The target was sulfiredoxin from Naegleria.

Target sequence: MSSQQKYHIQVPENYVKPPTNPQPNDRLEIAYNNIQLVDINEIKKPIVPELDYCKVESLMNTIEEDYDKVPPIEALRSPSGCLYVFGGCHRFEAHKQLGKQLVKVNVRNATPLQLQMYLGSSYFTLEAEYMKEKQAREQQQ

Starting minibinder sequence: MIYYDVYVWIENPNGSEEWVILVLDIKSIFEVKLLEKVLKEKGFPYEIIVRPSPFPPDDDDDDDEVLALIKRLANQ

Modelled complex:
């Protein structure tokens, strides 16, 4: 039995939803407004991918030949500051196999509920682990 | 090329409510339909936005992300 009652979504009578047919340029600016290069080792990728290595090789070539053509990998930053990536598995693996230190990501802040939609109850364990790692790192500085 | 973005309406623990982007750049209409089915069954208000992509076609897809999300939501 699910204990998800506290996370159900209620829609208020006066809510304003996104346009159902937005202008392409407006959507692009909203969707890709925080592109950064981040340390690949700071990224948490909790879902084990199923990889097509022909795709990985193709992306490795594109990364080396024209990085501007590679879409940024979508990343969600948790309230604790942890950076999660759930998609872009072929792009991520291509960066790893090329030995890249930095990865182009699009960072959005995520709410606890949004992250729980991806992670379920594992969200709480992963956040607690990150907070311990962060606290330990700060004590060493 | 046509891409699908999925938004969900959420209520945060502090009572605030907002539209958030659940998934960007879905290429497969079949995956969108599966995700929509699960969102409907679980009672999440959602919107699906259809848009052209500003990036050229590539070989990467987010099938693993979308399928994992579908499985996670279906089991809640």
């Amino acid at each position: 039995m699910s204990s998800q009652q506290k996370y159900h979504i209620q829609v208020p009578e006066n809510y304003v939803k996104p346009p159902t047919n937005p202008q392409p340029n407006d959507r692009l600016e909203i969707a890709y407004n925080n592109i950064q290069l981040v340390d690949i080792n700071e990224i948490k990728k909790p879902i084990v991918p199923e990889l097509d290595y022909c795709k990985v090789e193709s992306l490795m070539n594109t990364i080396e030949e024209d990085y501007d053509k590679v879409p940024p990998i979508e990343a969600l930053r948790s309230p604790s500051g942890c950076l999660y990536v759930f998609g872009g598995c072929h792009r991520f693996e291509a960066h790893k196999q090329l030995g890249k230190q930095l990865v182009k990501v699009n960072v959005r802040n995520a709410t606890p509920l949004q992250l729980q939609m991806y992670l379920g109850s594992s969200y709480f364990t992963l956040e607690a682990e990150y907070m311990k790692e962060k606290q330990a790192r700060e004590q060493q500085q | 090329m046509i891409y699908y973005d999925v938004y969900v309406w959420i209520e945060n623990p502090n009572g605030s409510e907002e539209w958030v982007i659940l998934v960007l750049d879905i290429k497969s209409i079949f995956e969108v339909k599966l995700l929509e089915k699960v969102l409907k069954e679980k009672g999440f208000p959602y919107e699906i936005i259809v848009r052209p992509s500003p990036f050229p076609p590539d070989d990467d897809d987010d099938d693993d992300e979308v399928l994992a999300l579908i499985k996670r939501l279906a089991n809640q």

All structures and binding effects described here were predicted by computation, and none was measured.

The first candidate carried R51Y and Q76S. Binder Arg51, in strand 3, had grazed target Arg27 and Tyr32, while the terminal Gln76 had hydrogen-bonded to the backbone of target Gln116. The result was a predicted gain, and this candidate became the reference. In a shifted pose, Tyr51 packed against Arg27, Ser76 made no lasting contact, and binder Asp25 gained a salt bridge to Arg27. Removing a positive charge near Arg27 may have helped, although neither substitution was tested alone.

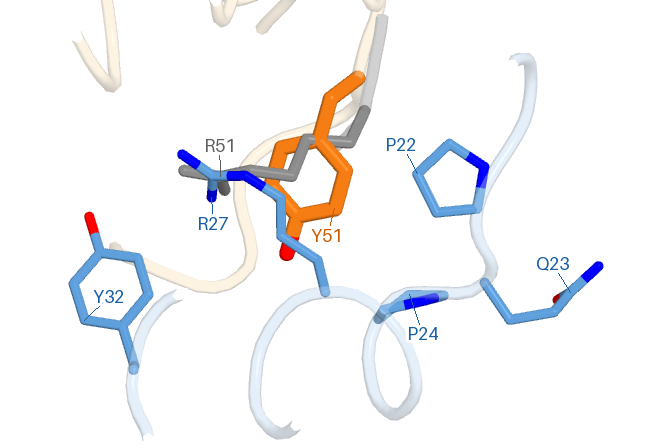
R51Y near target Pro22, Arg27 and Tyr32, with the old side chain gray, the new one orange and target residues blue. These views use one predicted model apiece and draw its polar contacts as dashes; a bond that most other predictions lack is treated as absent in the text.

Y7G, F44I, D60L and A68L were tested together. Binder Tyr7 had touched target Pro18, Phe44 target Tyr7 and Met117, and Ala68 target Ile47. Binder Asp60 had hydrogen-bonded to target His90 and paired with Arg91. The predicted loss was large, with no reliable binding mode. Losing aromatic packing and a salt bridge together was a plausible cause.

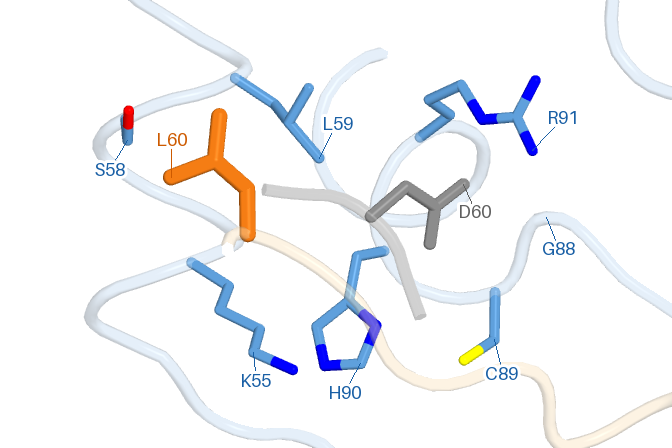
D60L, overlaid on the earlier pose, near target Gly88, His90 and Arg91.

L24N replaced a strand 2 leucine that lay against target Ala31, Tyr32 and Glu74. The candidate was far inferior by the score and could not be placed with confidence. In this version of the binder, the leucine's nonpolar packing may have been needed to hold the pose.

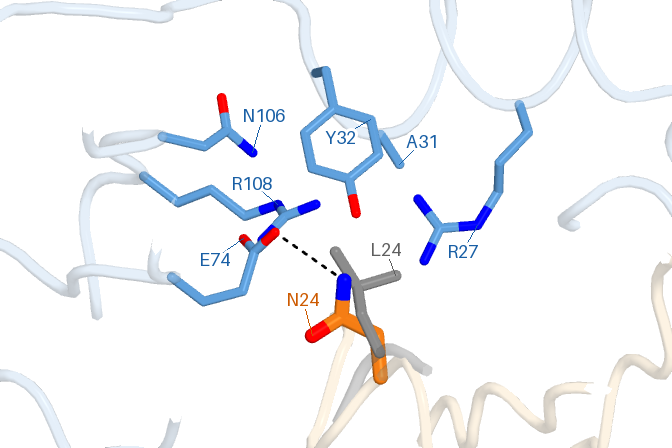
L24N beside target Ala31, Tyr32 and Glu74.

The next candidate combined L22I, P56Q and R72I. Binder Leu22 had contacted target Met117 and made a backbone hydrogen bond to Tyr118. Binder Pro56 had touched target Lys69, and Arg72, in helix 2, had lain along target residues Tyr118 to Gly120. The set was predicted to diminish binding sharply. No dependable pose emerged, leaving the responsible substitution unidentified.

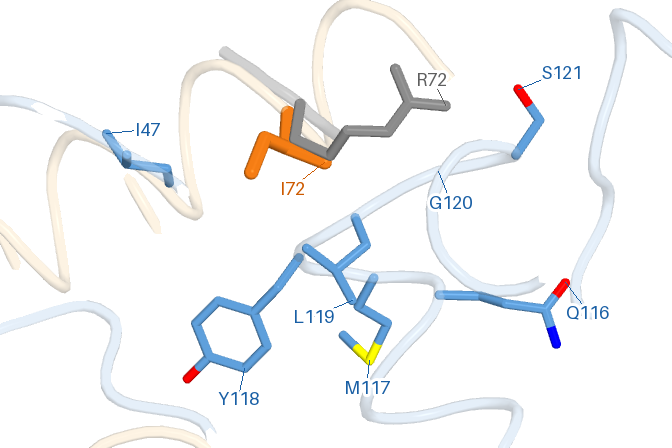
R72I near target Tyr118, Leu119 and Gly120.

R72S alone shortened the same arginine beside target Tyr118, Leu119 and Gly120. The modelled interaction got stronger, and the candidate became the reference. Ser72 still touched Tyr118 and now hydrogen-bonded to the target backbone at Met117 and Tyr118. A small, neutral hydroxyl side chain probably fitted this backbone better than a long, flexible one.

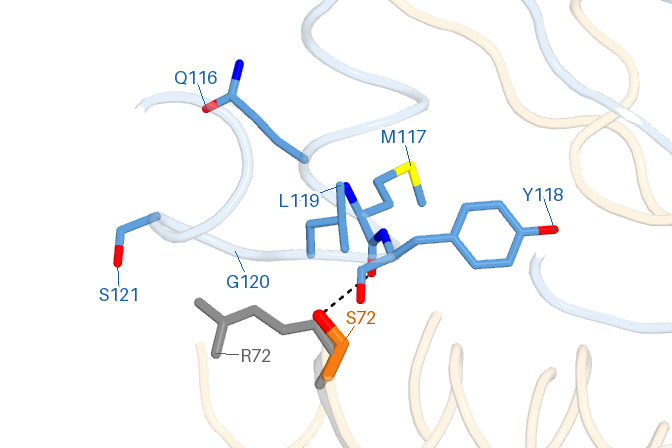
R72S near target Met117 and Tyr118.

D5N, V23G, E47D and E65A followed. Binder Asp5 and Glu47 had formed salt bridges with target Arg27 and Lys17, respectively, and Val23 had brushed target Tyr118. Binder Glu65 had rested on target Phe86 and Gly87 and hydrogen-bonded to Tyr118. A large predicted loss resulted, without a credible pose. Weakened charge pairing or a glycine loosening strand 2 could have contributed.

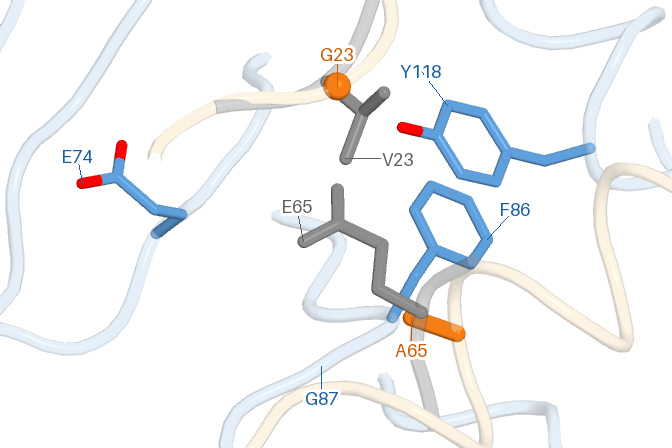
E65A and V23G near target Glu74, Phe86, Gly87 and Tyr118.

Another candidate joined I49A, V50E and P57L to the reversion S76Q. Binder Ile49 had skimmed target Pro19, Thr20 and Pro22, whereas Val50, Pro57 and Ser76 had no persistent partners. It was superior by the score, and all four substitutions were kept. Ala49 packed against target Thr20, Glu50 made a backbone-to-backbone hydrogen bond with it, and Leu57 reached target Thr62 and Lys69. Gln76 hydrogen-bonded to the target backbone at Gln116 and Met117. Engaging these underused positions probably helped, though their contributions could not be separated.

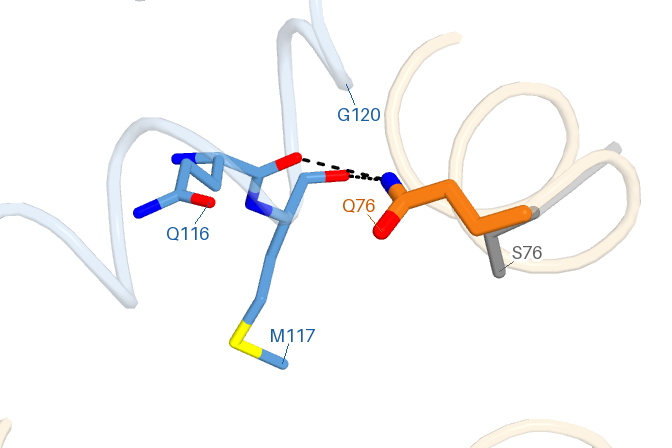
S76Q near target Gln116, Met117 and Gly120.

D25Y, E50T and D61H each removed an acid. Binder Asp25 had paired with target Arg27 and hydrogen-bonded to Tyr32, despite the like charge of nearby Glu74. Binder Glu50 had bonded to the backbone of target Thr20, and Asp61 had touched target His90. The modelled interaction got much weaker. Tyr25 kept the Tyr32 bond but lost the salt bridge, while Thr50 and His61 bonded instead to target Asn21 and Lys55, respectively. The new contacts may not have made up for the lost charge pair and Thr20 bond.

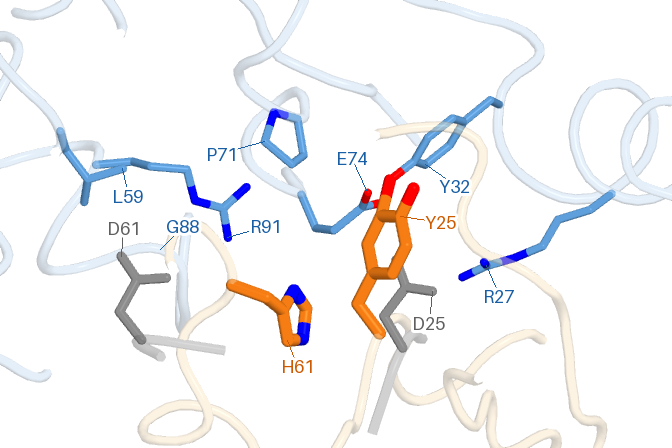
D25Y and D61H near target Arg27, Tyr32, Glu74 and Arg91.

E17F changed a strand 2 residue only marginally in contact with target Ile9, Pro12 and Tyr15. Predicted binding was essentially unchanged, and the reference stood. Phe17 found no stable partner, so its ring apparently added nothing.

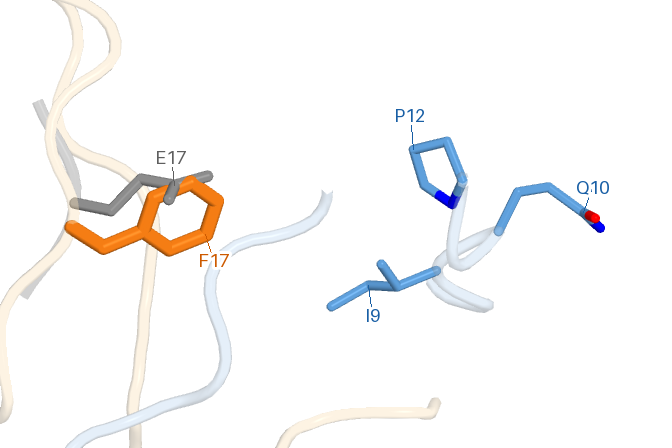
E17F near target Ile9, Gln10 and Pro12.

E11I, L24F, K42F and L57F came next. Binder Glu11 and Lys42 had lightly touched target Ile9 and Tyr7, respectively. Binder Leu24 had sat against target Ala31, Tyr32 and Arg108, and Leu57 against target Thr62 and Lys69. This combination was predicted to diminish binding greatly. Every new side chain made contact, with Phe24 also reaching target Arg27 and Glu74. However, binder Ile21 lost its packing on target Ala31 and Arg108, and binder Asp62 its salt bridge to target Arg91. The added bulk may have displaced useful contacts.

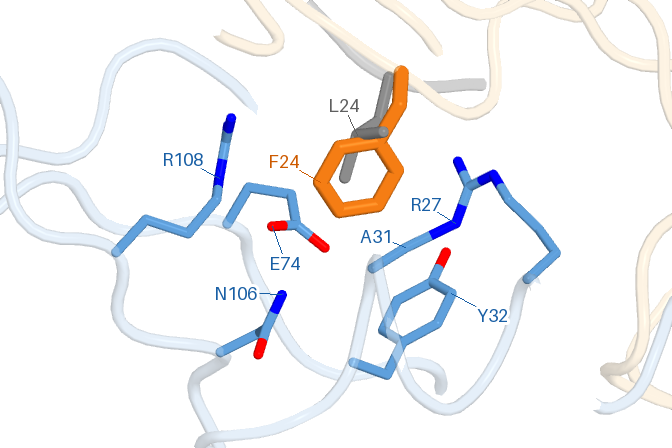
L24F among target Arg27, Ala31, Tyr32, Glu74 and Arg108.

L24Y alone placed a ring where the leucine had met target Ala31, Tyr32 and Arg108. The predicted loss was large. Tyr24 hydrogen-bonded to the Ala31 backbone and reached target Arg27 and Glu74, but left Tyr32. The contacts did not readily explain the loss, although an aromatic ring may have been too bulky here.

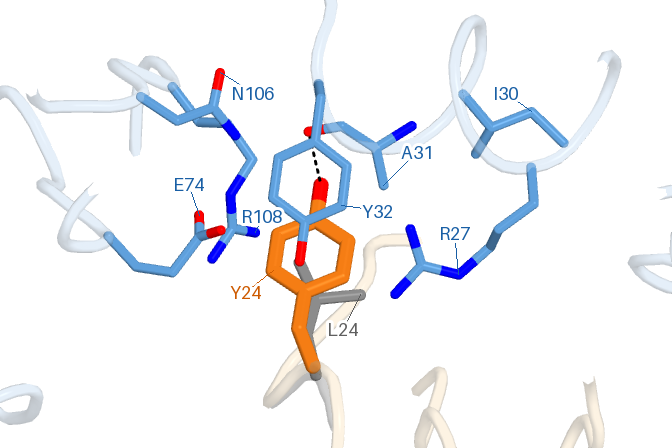
L24Y among target Arg27, Ala31, Tyr32, Glu74 and Arg108.

D5E and D25E lengthened the binder acids paired with target Arg27, while E65I replaced the glutamate that touched target Phe86 and hydrogen-bonded to Tyr118. By the score, the candidate was far inferior. Glu5 kept its salt bridge, but Glu25 lost its own and remained near target Glu74. Ile65 packed against Phe86, Gly87 and Tyr118 without the hydrogen bond. Retaining repulsion without attraction at position 25 was one possible cause.

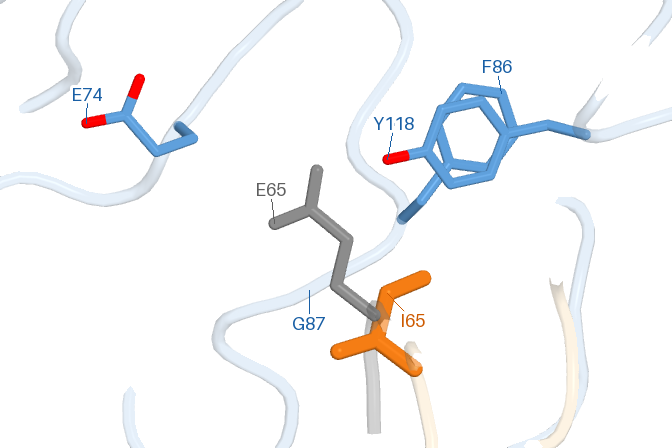
E65I near target Phe86, Gly87 and Tyr118.

I48T altered a strand 3 residue that scarcely reached target Thr20. The modelled interaction stayed about the same, and the substitution was not kept. Thr48 was equally peripheral, which probably explained the lack of effect.

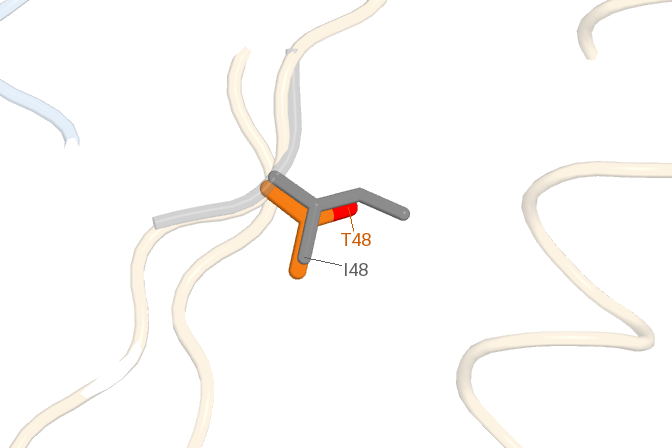
I48T, with no target residue near enough to be drawn.

S16E, D60Y and E65A were then combined. Binder Ser16 had no regular partner, Asp60 by now touched only target Lys55, and Glu65 contacted target Phe86 and hydrogen-bonded to Tyr118. The set was predicted to boost binding and became the reference. Tyr60 packed against target Leu59, Thr62, Lys69, Val70, Pro71 and Arg91. Glu16 stayed free, Ala65 kept only Phe86, and binder Asp64 gained a salt bridge to target Lys45. The ring's broad packing was a likely contributor, although it was not isolated.

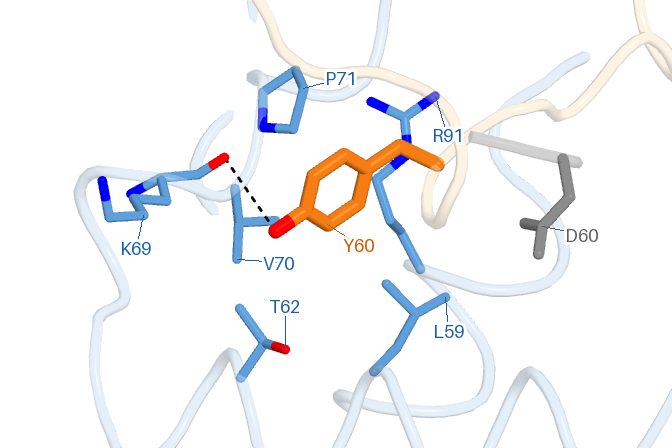
D60Y among target Leu59, Thr62, Lys69, Val70, Pro71 and Arg91, with the earlier binder overlaid on the new pose.

L24N was retested in this reference, where the leucine contacted target Ala31, Tyr32 and Arg108. Predicted binding hardly moved, and leucine was retained. Asn24 hydrogen-bonded to target Glu74. Contacts acquired since the earlier test may have made the pose less dependent on the leucine.

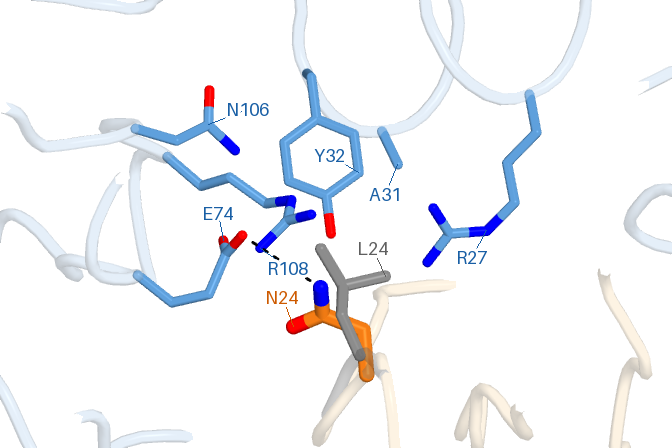
L24N near target Ala31, Tyr32, Glu74 and Arg108.

S72D replaced the serine that hydrogen-bonded to the target backbone at Met117 and Tyr118. The modelled interaction became far weaker. Asp72 lost those bonds and bonded to the backbone of target Leu119 instead, while binder Asp64 lost its bonds to target Gly88 and Cys89. Unlike a hydroxyl, a carboxylate cannot donate a hydrogen bond to backbone carbonyls, which may explain the poor fit.

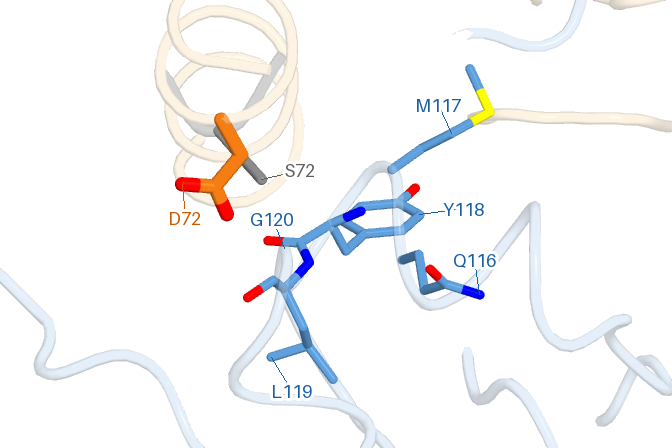
S72D near target Met117, Tyr118 and Leu119.

F44Y and F55W enlarged two loop aromatics. Binder Phe44 had contacted target Tyr7 and Met117, and Phe55 target Pro71. The candidate was about level by the score and was not adopted. Tyr44 kept the same partners, while Trp55 added target Leu28, Tyr32 and Pro72. The wider contact brought no evident predicted benefit.

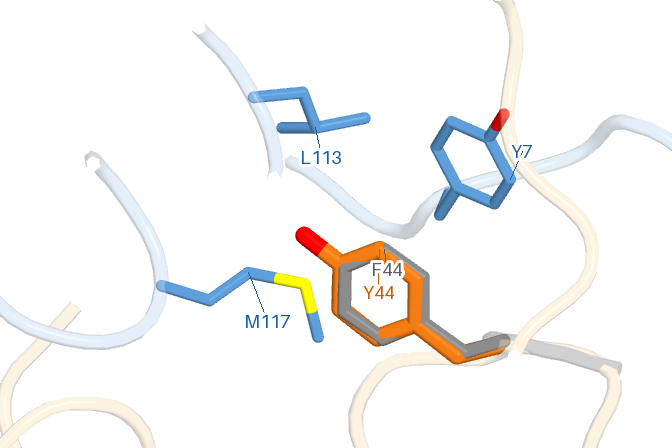
F44Y near target Tyr7, Leu113 and Met117.

I21V, L24R and A65V were tested together. Binder Ile21 had packed against target Ala31 and Arg108, Leu24 against those residues and Tyr32, and Ala65 against target Phe86. A predicted loss left the reference in place. Val21 no longer reached Ala31, and Arg24 brought positive charge near target Arg27 and Arg108. Val65 added contacts with target Gly87 and Tyr118, but binder Asp64 lost its salt bridge to target Lys45. Repulsion and reduced strand packing may both have contributed.

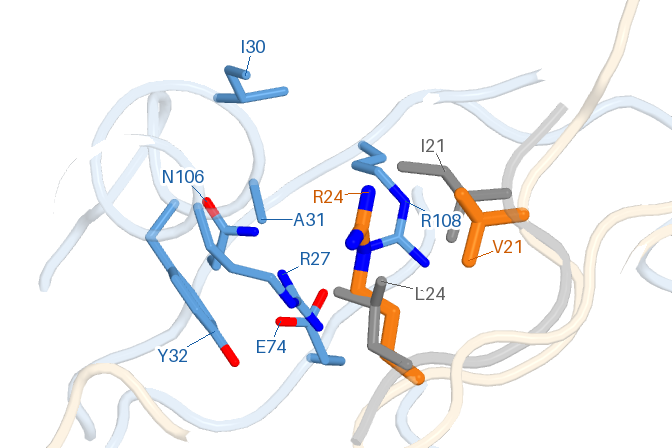
L24R and I21V near target Arg27, Ala31, Tyr32 and Arg108.

The best design overall was the reference established by S16E, D60Y and E65A, which also retained I49A, V50E, R51Y, P57L and R72S. It was far superior to the starting design by the score, and its interface was predicted with confidence.

Final sequence: MIYYDVYVWIENPNGEEEWVILVLDIKSIFEVKLLEKVLKEKGFPYEIAEYPSPFPLDDYDDDDAVLALIKSLANQ

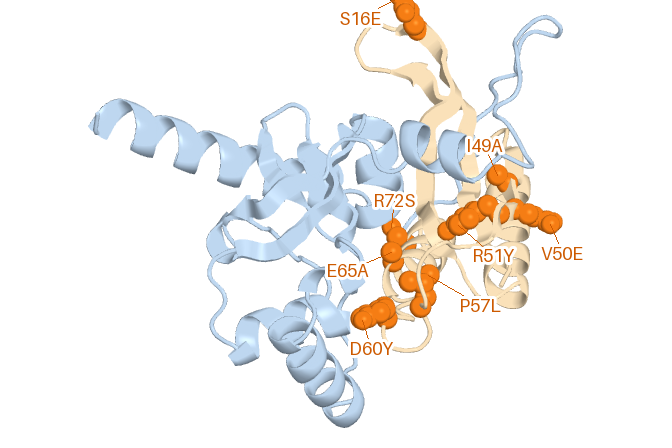
The final complex, with the target pale blue, the binder pale orange and side chains that differ from the start as orange spheres.

The predictions favored a binder that covered target Met117 and Tyr118 with nonpolar side chains, here Leu22, Phe44, Leu69 and Leu73, and hydrogen-bonded to the adjoining backbone through Ser72 and Gln76. Serine at binder position 72 had the clearest individual support. Binder Ile21 and Leu24 supplied medium-sized aliphatic packing on target Ala31 and Arg108, although asparagine was tolerated at 24 in the final background. Binder Tyr51 against target Arg27 and Tyr60 on the patch around target Leu59 and Pro71 were favored as parts of combinations.

Acids met the target's basic residues in the final model: binder Asp5 and Asp25 paired with Arg27, Glu47 with Lys17, Asp62 with Arg91, and Asp64 with Lys45. The predictions disfavored tyrosine at binder position 24 and aspartate at 72. Less certainly, since they were tested only in combinations, phenylalanine or arginine at 24 and replacements for Asp25 were also best avoided.